User: Here are a Fusibacter cAMP-binding protein, possibly just one domain, and a nanobody designed against it.

Target: MNDALRKIGSVVQFKQDDIIFFEGEPGDAIYILLSGSVIACRTSDIDGRMIVLATLNTGAVFGEMAVIHEHKRSATIIAQAPILALRIDKANFGQFIMLEPKYAINMLKTLAGRIECTRSRCGEKGC

Starting nanobody: QVQLQESGGGLVQAGGSLRLSCAASGNISSANKMGWYRQAPGKEREFVAAIHKEDRTTYADSVKGRFTISRDNAKNTVYLQMNSLKPEDTAVYYCASVLVLYWGQGTQVTVSS

Modelled complex:
Amino acid sequence: MNDALRKIGSVVQFKQDDIIFFEGEPGDAIYILLSGSVIACRTSDIDGRMIVLATLNTGAVFGEMAVIHEHKRSATIIAQAPILALRIDKANFGQFIMLEPKYAINMLKTLAGRIECTRSRCGEKGC
Amino acid sequence: QVQLQESGGGLVQAGGSLRLSCAASGNISSANKMGWYRQAPGKEREFVAAIHKEDRTTYADSVKGRFTISRDNAKNTVYLQMNSLKPEDTAVYYCASVLVLYWGQGTQVTVSS
Repeated sequence: MNDALRKIGSVVQFKQDDIIFFEGEPGDAIYILLSGSVIACRTSDIDGRMIVLATLNTGAVFGEMAVIHEHKRSATIIAQAPILALRIDKANFGQFIMLEPKYAINMLKTLAGRIECTRSRCGEKGC
Repeated sequence: QVQLQESGGGLVQAGGSLRLSCAASGNISSANKMGWYRQAPGKEREFVAAIHKEDRTTYADSVKGRFTISRDNAKNTVYLQMNSLKPEDTAVYYCASVLVLYWGQGTQVTVSS
């Protein structure tokens, strides 16, 4: 991990099954997964069951949507194993992008994929 | 497996207070985070408040300063103290934990003007 990143963030630990944040919670930080895996999920409004949206592995950035758009958390994030993550306060988001542009490019690719999926659902079945 | 049971709802006039309880059948002290959601008629479910096992709390902007989440690990219970209630707070309130990400019956809170 880049030593400059350690100056703008804090390493945090979570145990298996810990919730990093709930869907809908105000977001004030992004996370970089340093080890382990997490799931992104939401709770169905119909029956209350968990809907898994994605599994994220080492190197993934999560929590970025609430910081980029200053919106609420779009998903609940749950540790699937013991994890380490770098927590970067939203005030340091600009500095993070400057230090690690590869993460910015990956976030752009992810967002572009979501846009293409949304267009497909508007004009066709599912994604 | 943890089961959650909400209680403490009811009818209250605007400006009043209620305290909701969420009794857990499992050991809630091992969960790092517990939360409350609500769903008003015709609206999507929304986040209300959460408490971490280190007692750090977060709140939706709409309730911050009026609602307080707390827990009593000896009673295996999470509480939501709701003060200065408004008609906009009318909803079914649900508690949630990492091990039970589904809705039970919830508890109805109705705030009359």

Where do they meet?

Reply: Mainly along the target's stretch from D17 to P26, where hydrophobic I19 and F22 lie among acidic residues. Nanobody K33, Y37, F47 and A50 surround target F22, while W103 rests on target T43 and G48. Numbering is sequential along each chain. All structures and binding effects here are computed, not measured. Each step substitutes nanobody residues in the incumbent, the best design so far.

User: M34 grazes target F22, and A50 sits against it. Which direction does predicted binding move with M34W/A50K?

Reply: Sharply downward. No reliable complex emerges. Both side chains grow and may crowd F22, though their effects can't be separated.

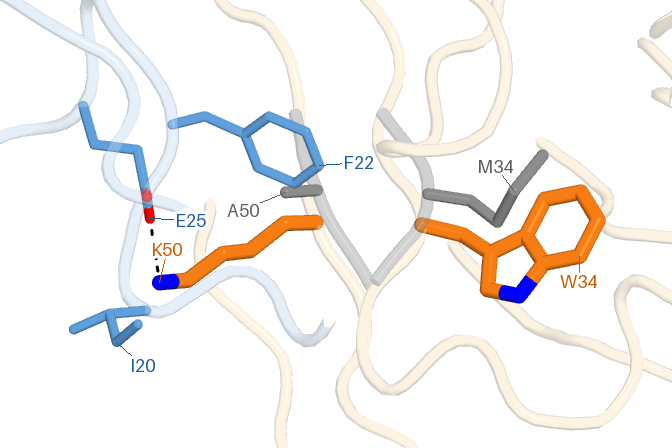
M34W/A50K near target F22 and E25, with old side chains gray, new ones orange and target residues blue. Each close-up shows one of several predicted models, with close polar atoms joined by dashes; only those that persist from model to model count as bonds in the text.

User: N32 touches target D18 and I19, hydrogen-bonding to the I19 backbone, and L101 brushes target T43. Is N32G/L101M likely to strengthen binding?

Reply: No, it is probably neutral, so the incumbent stays. G32 loses the hydrogen bond while M101 reaches target M50. The changes may cancel, or both may matter little.

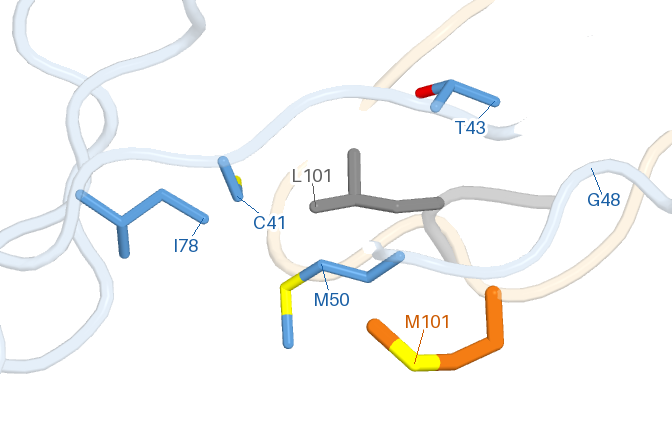
L101M near target T43 and M50.

User: My colleague expects N32S, which also replaces that backbone-bonding asparagine, to bind more poorly than the incumbent. Do the predictions agree?

Reply: No, predicted binding is comparable, and N32 stays. Serine hydrogen-bonds to target D18 instead, perhaps a fair exchange.

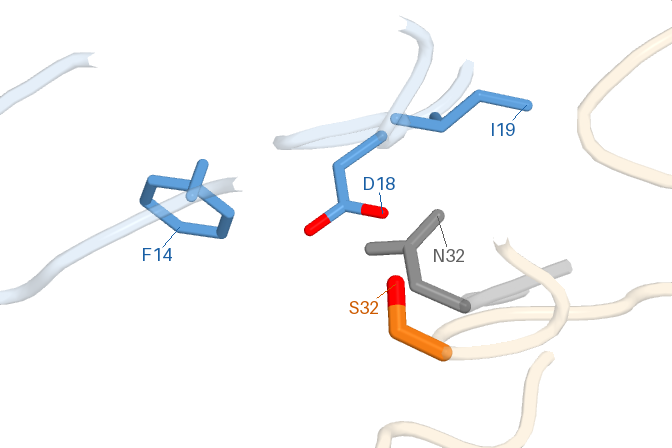
N32S near target D18 and I19.

User: Is predicted binding preserved, improved or reduced following N32H, at that same contact with target D18 and I19?

Reply: Reduced, and the placement becomes uncertain. A ring may be too bulky where glycine and serine fit.

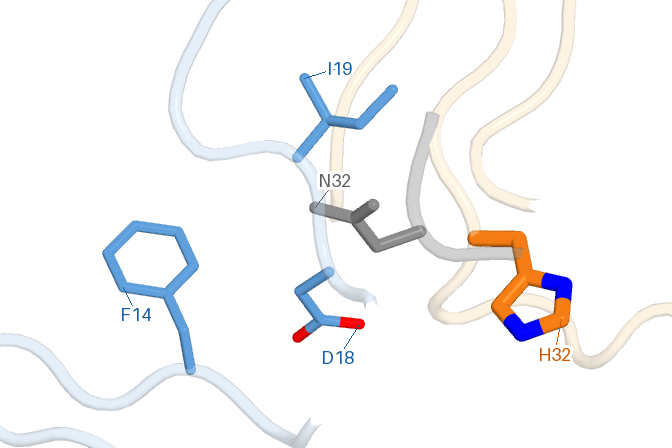
N32H near target D18 and I19.

User: K33 touches target I19 and F22, bonds to the I20 backbone and forms a salt bridge with E25. V98 skims target D17, I19 and I78. Which way does K33V/V98R move predicted binding?

Reply: Upward, making this the incumbent. V33 keeps only the hydrophobic contacts, R98 lies loosely along target Q16 to I19, and nanobody R56 gains a salt bridge with target D28, though close to target R87. Arginine plausibly suits acidic D17 and D18, but neither substitution can take sole credit.

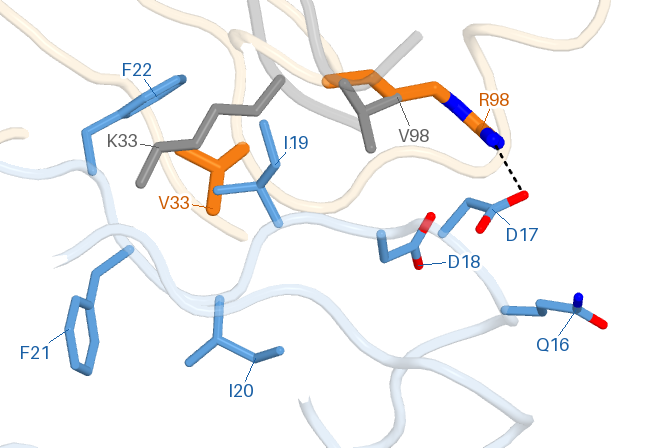
K33V/V98R near target D17, I19 and F22.

User: G35 lightly touches target F22. Is G35Q likely to strengthen binding?

Reply: No, it probably weakens it greatly, leaving no dependable arrangement. Glycine's lack of a side chain may make room for F22.

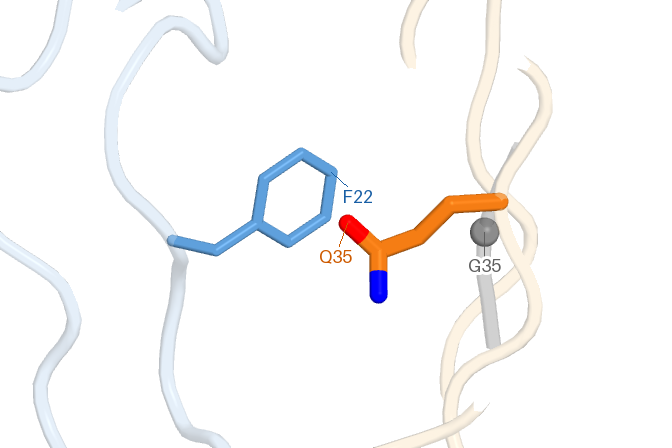
G35Q beside target F22.

User: A50 rests against target F22. Is my colleague right to expect poorer binding from A50P?

Reply: Yes, far poorer in the prediction, with no settled complex. Proline lacks a backbone NH and may distort the strand supporting this contact.

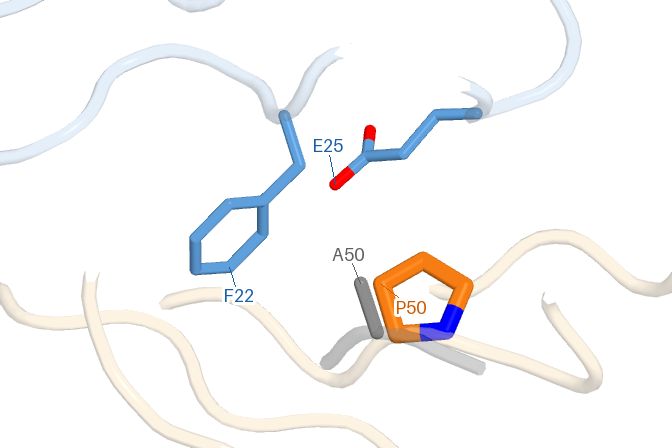
A50P near target F22 and E25.

User: A50S/R56E changes that alanine and the arginine paired with target D28. Is predicted binding preserved, improved or reduced?

Reply: Greatly reduced. S50 still meets target F22 and hydrogen-bonds to E25, but nanobody T58 loses its own E25 bond, and E56 holds no steady contact. Charge reversal near D28 is a plausible cause, although serine may contribute.

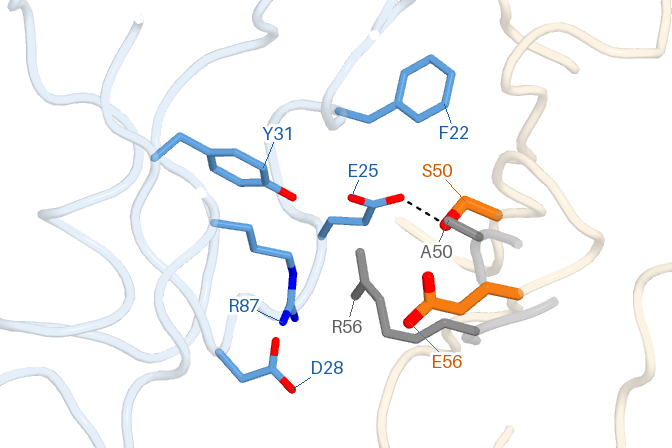
A50S/R56E near target F22, E25 and D28.

User: N32 now grazes target D18, H52 touches target F21 and bonds to E25, K53 bonds to the target's Q13 backbone, and R56 pairs with D28. Where does N32V/H52N/K53R/R56E take predicted binding?

Reply: Far downward, without a trustworthy structure. R56E recurs as a suspect, but any of the four could matter.

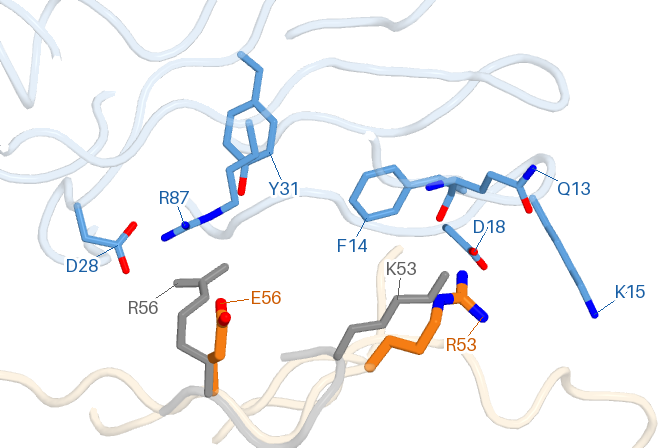
K53R and R56E near target Q13 and D28, laid onto the earlier design's pose.

User: Is H52D alone, replacing the histidine against target F21 and E25, likely to strengthen binding?

Reply: No, it probably weakens it severely, and the docking is unresolved. In this background, aspartate may be repelled by E25 while giving up the ring contact.

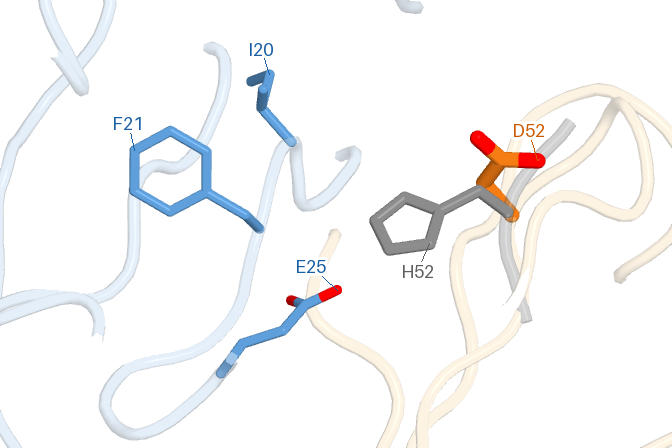
H52D near target F21 and E25, laid onto the earlier design's pose.

User: N32 has only its faint contact with target D18. My colleague thinks N32T binds more poorly. Your opinion?

Reply: No, it is predicted to bind more strongly and becomes the incumbent. T32 makes no steady target contact, so the contacts don't explain the gain.

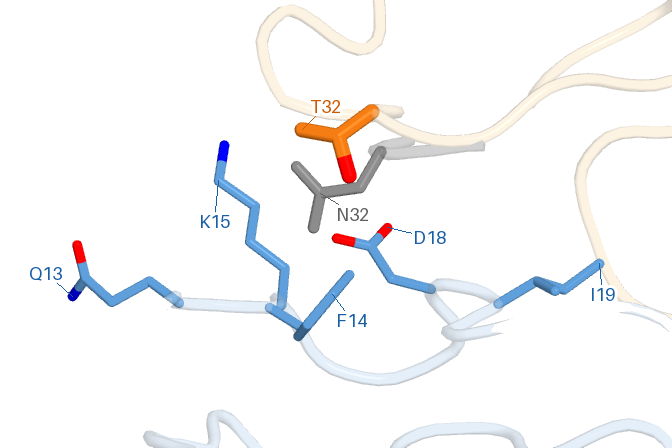
N32T near target D18 and I19.

User: With T32 in place, H52 still meets target F21 and E25. Does H52D preserve, improve or reduce predicted binding?

Reply: It greatly reduces it, again with no credible complex. T32 apparently does nothing to offset the change.

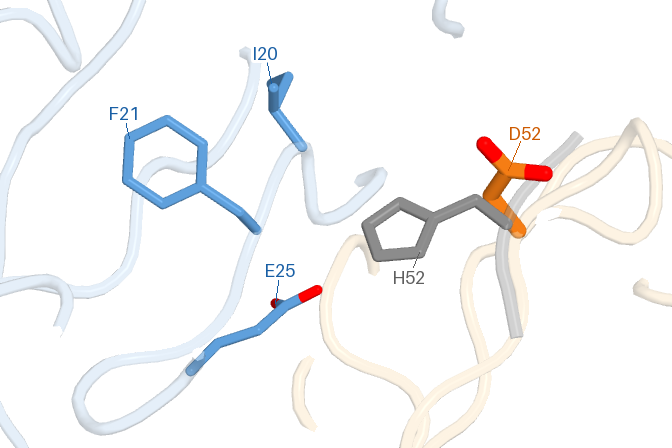
H52D beside target I20, F21 and E25, laid onto the earlier design's pose.

User: V33 lies against target I19 and F22, and M34 brushes F22. Which direction does predicted binding move with V33K/M34V?

Reply: Downward. K33 touches target I20 and F22 and bonds to the I20 backbone, but forms no E25 salt bridge. V34 still brushes F22. Nanobody H52 and A96 lose contact with target F21 and F22 respectively, suggesting a looser fit.

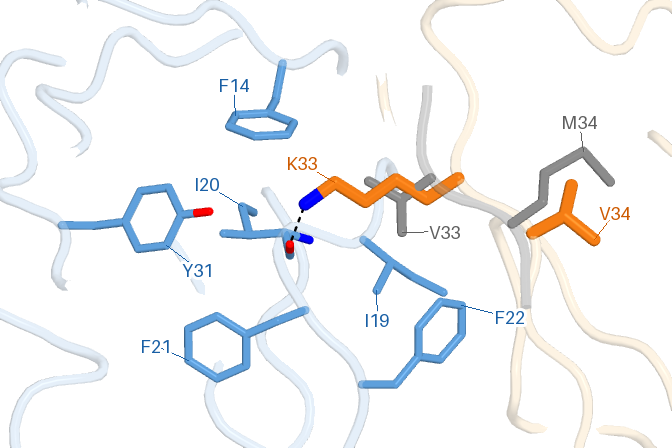
V33K/M34V near target I20, F21 and F22.

User: V33 covers target I19 and F22, R56 pairs with D28, S97 grazes I19, and R98 touches D17. Is V33F/R56E/S97N/R98K likely to strengthen binding?

Reply: No, it probably weakens it greatly, and no binding mode is clear. Bulk at 33 or the reversed charge at 56 could be responsible.

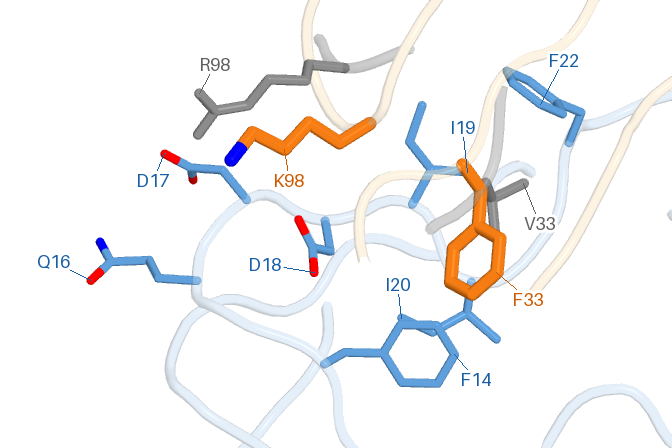
V33F and R98K near target D17, I19 and F22, laid onto the earlier design's pose.

User: G35, S97 and V100 skim target F22, I19 and T43 respectively, and R56 pairs with target D28. Is my colleague right that G35R/R56K/S97P/V100S binds more poorly?

Reply: Yes, far more poorly by prediction, with no reliable placement. G35R echoes G35Q in possibly crowding F22, but it isn't isolated here.

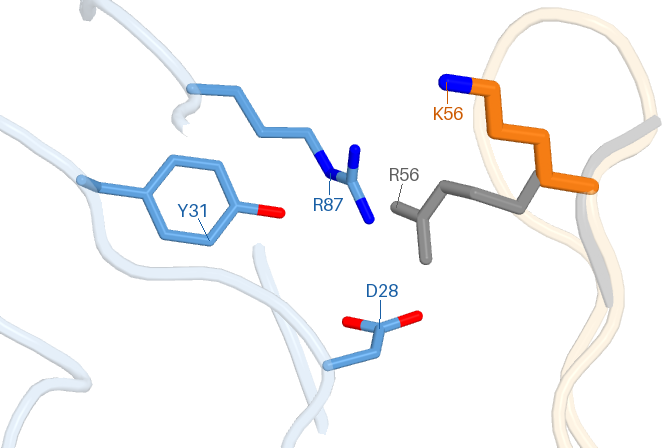
R56K near target D28 and R87, laid onto the earlier design's pose.

User: M34 only brushes target F22. Is predicted binding preserved, improved or reduced following M34V alone?

Reply: Preserved, and the incumbent stays. Valine brushes F22 too, although nanobody R98 slips off target D17. This points to V33K as the likelier liability in V33K/M34V.

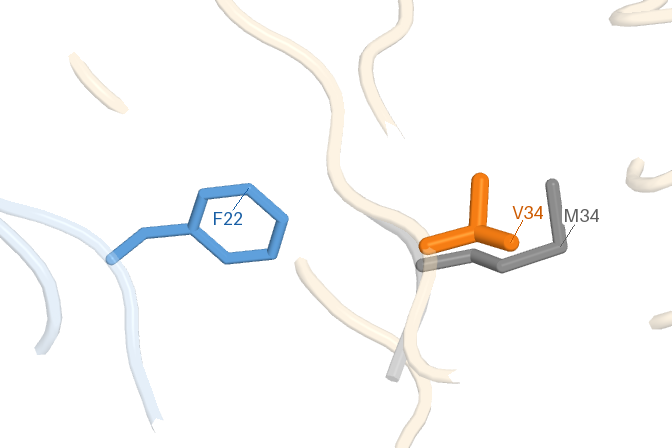
M34V beside target F22.

User: T58 hydrogen-bonds to target E25, S97 grazes target I19, and S29 and L99 make no steady contact. Which way does S29I/T58E/S97V/L99G move predicted binding?

Reply: Steeply downward, with no convincing complex. Glutamate in place of a hydroxyl could repel E25, though the other substitutions may contribute.

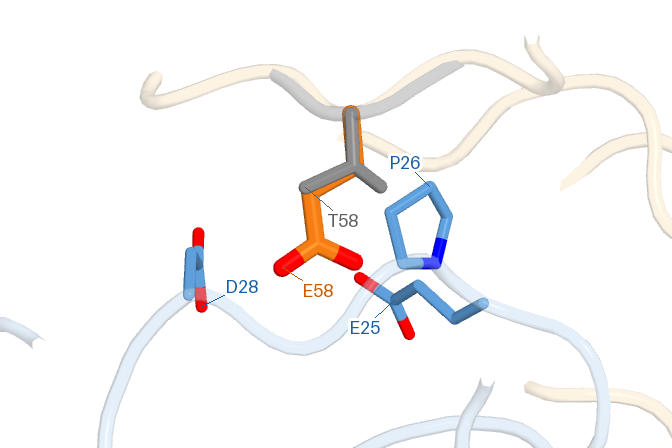
T58E near target E25 and P26, laid onto the earlier design's pose.

User: V33 touches target I19 and F22, H52 touches F21, K53 meets F14 and the Q13 backbone, and both H52 and T58 bond to target E25. Is V33K/H52D/K53R/T58S likely to strengthen binding?

Reply: Yes, likely, and it becomes the incumbent. K33 keeps the hydrophobic contacts and forms a salt bridge with target E25, S58 retains the E25 hydrogen bond, and R53 pairs with target D18 despite nearby K15. R98 gains contact with target I19, while D52 has no steady contact and R56 leaves target D28 and R87. H52D and V33K fared badly earlier, so context evidently matters. Perhaps lysine takes over E25 once histidine leaves, but no substitution is isolated.

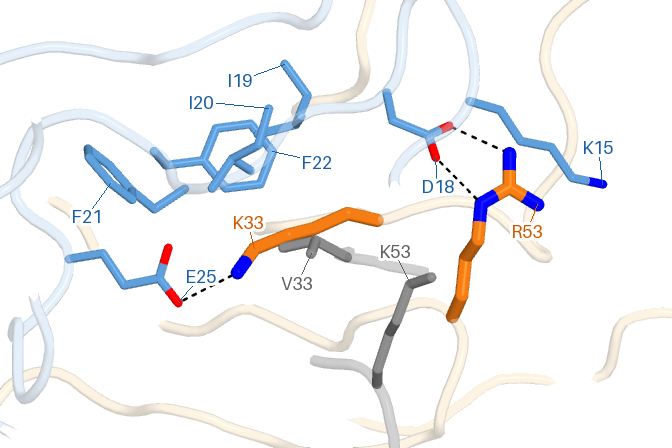
V33K and K53R near target D18, F22 and E25.

User: Which design is best overall, and what does this target want?

Reply: This one, carrying N32T/H52D/K53R/T58S/V98R relative to the start. It has a confident modelled interface and far better predicted binding.

Final nanobody: QVQLQESGGGLVQAGGSLRLSCAASGNISSATKMGWYRQAPGKEREFVAAIDREDRTSYADSVKGRFTISRDNAKNTVYLQMNSLKPEDTAVYYCASRLVLYWGQGTQVTVSS

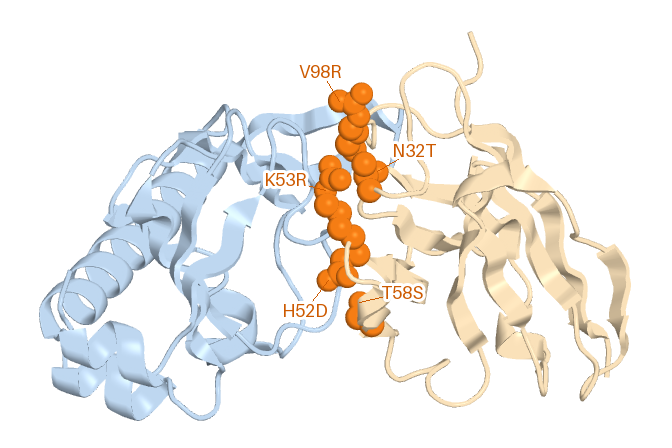
The whole final complex, with the target pale blue, the nanobody pale orange and side chains differing from the start as orange spheres.

The predictions favor a snug, largely hydrophobic seat for target F22, built from nanobody Y37, F47, A50, A96 and the stem of K33, with glycine at 35. Around it they favor positive or hydroxyl partners for the target's acids: K33 and S58 for E25, R53 for D18, and R98 for D17. Nanobody L101 and W103 add contact at target M50, T43 and G48. Position 32 does best with threonine, and 34 tolerates valine.

The predictions disfavor histidine at 32, larger residues at 35 and proline at 50. Glutamate at 56 or 58 appears only in much poorer combinations, so it is suspect but unproven. Aspartate at 52 is disfavored alone, and accepted only alongside K33, R53 and S58.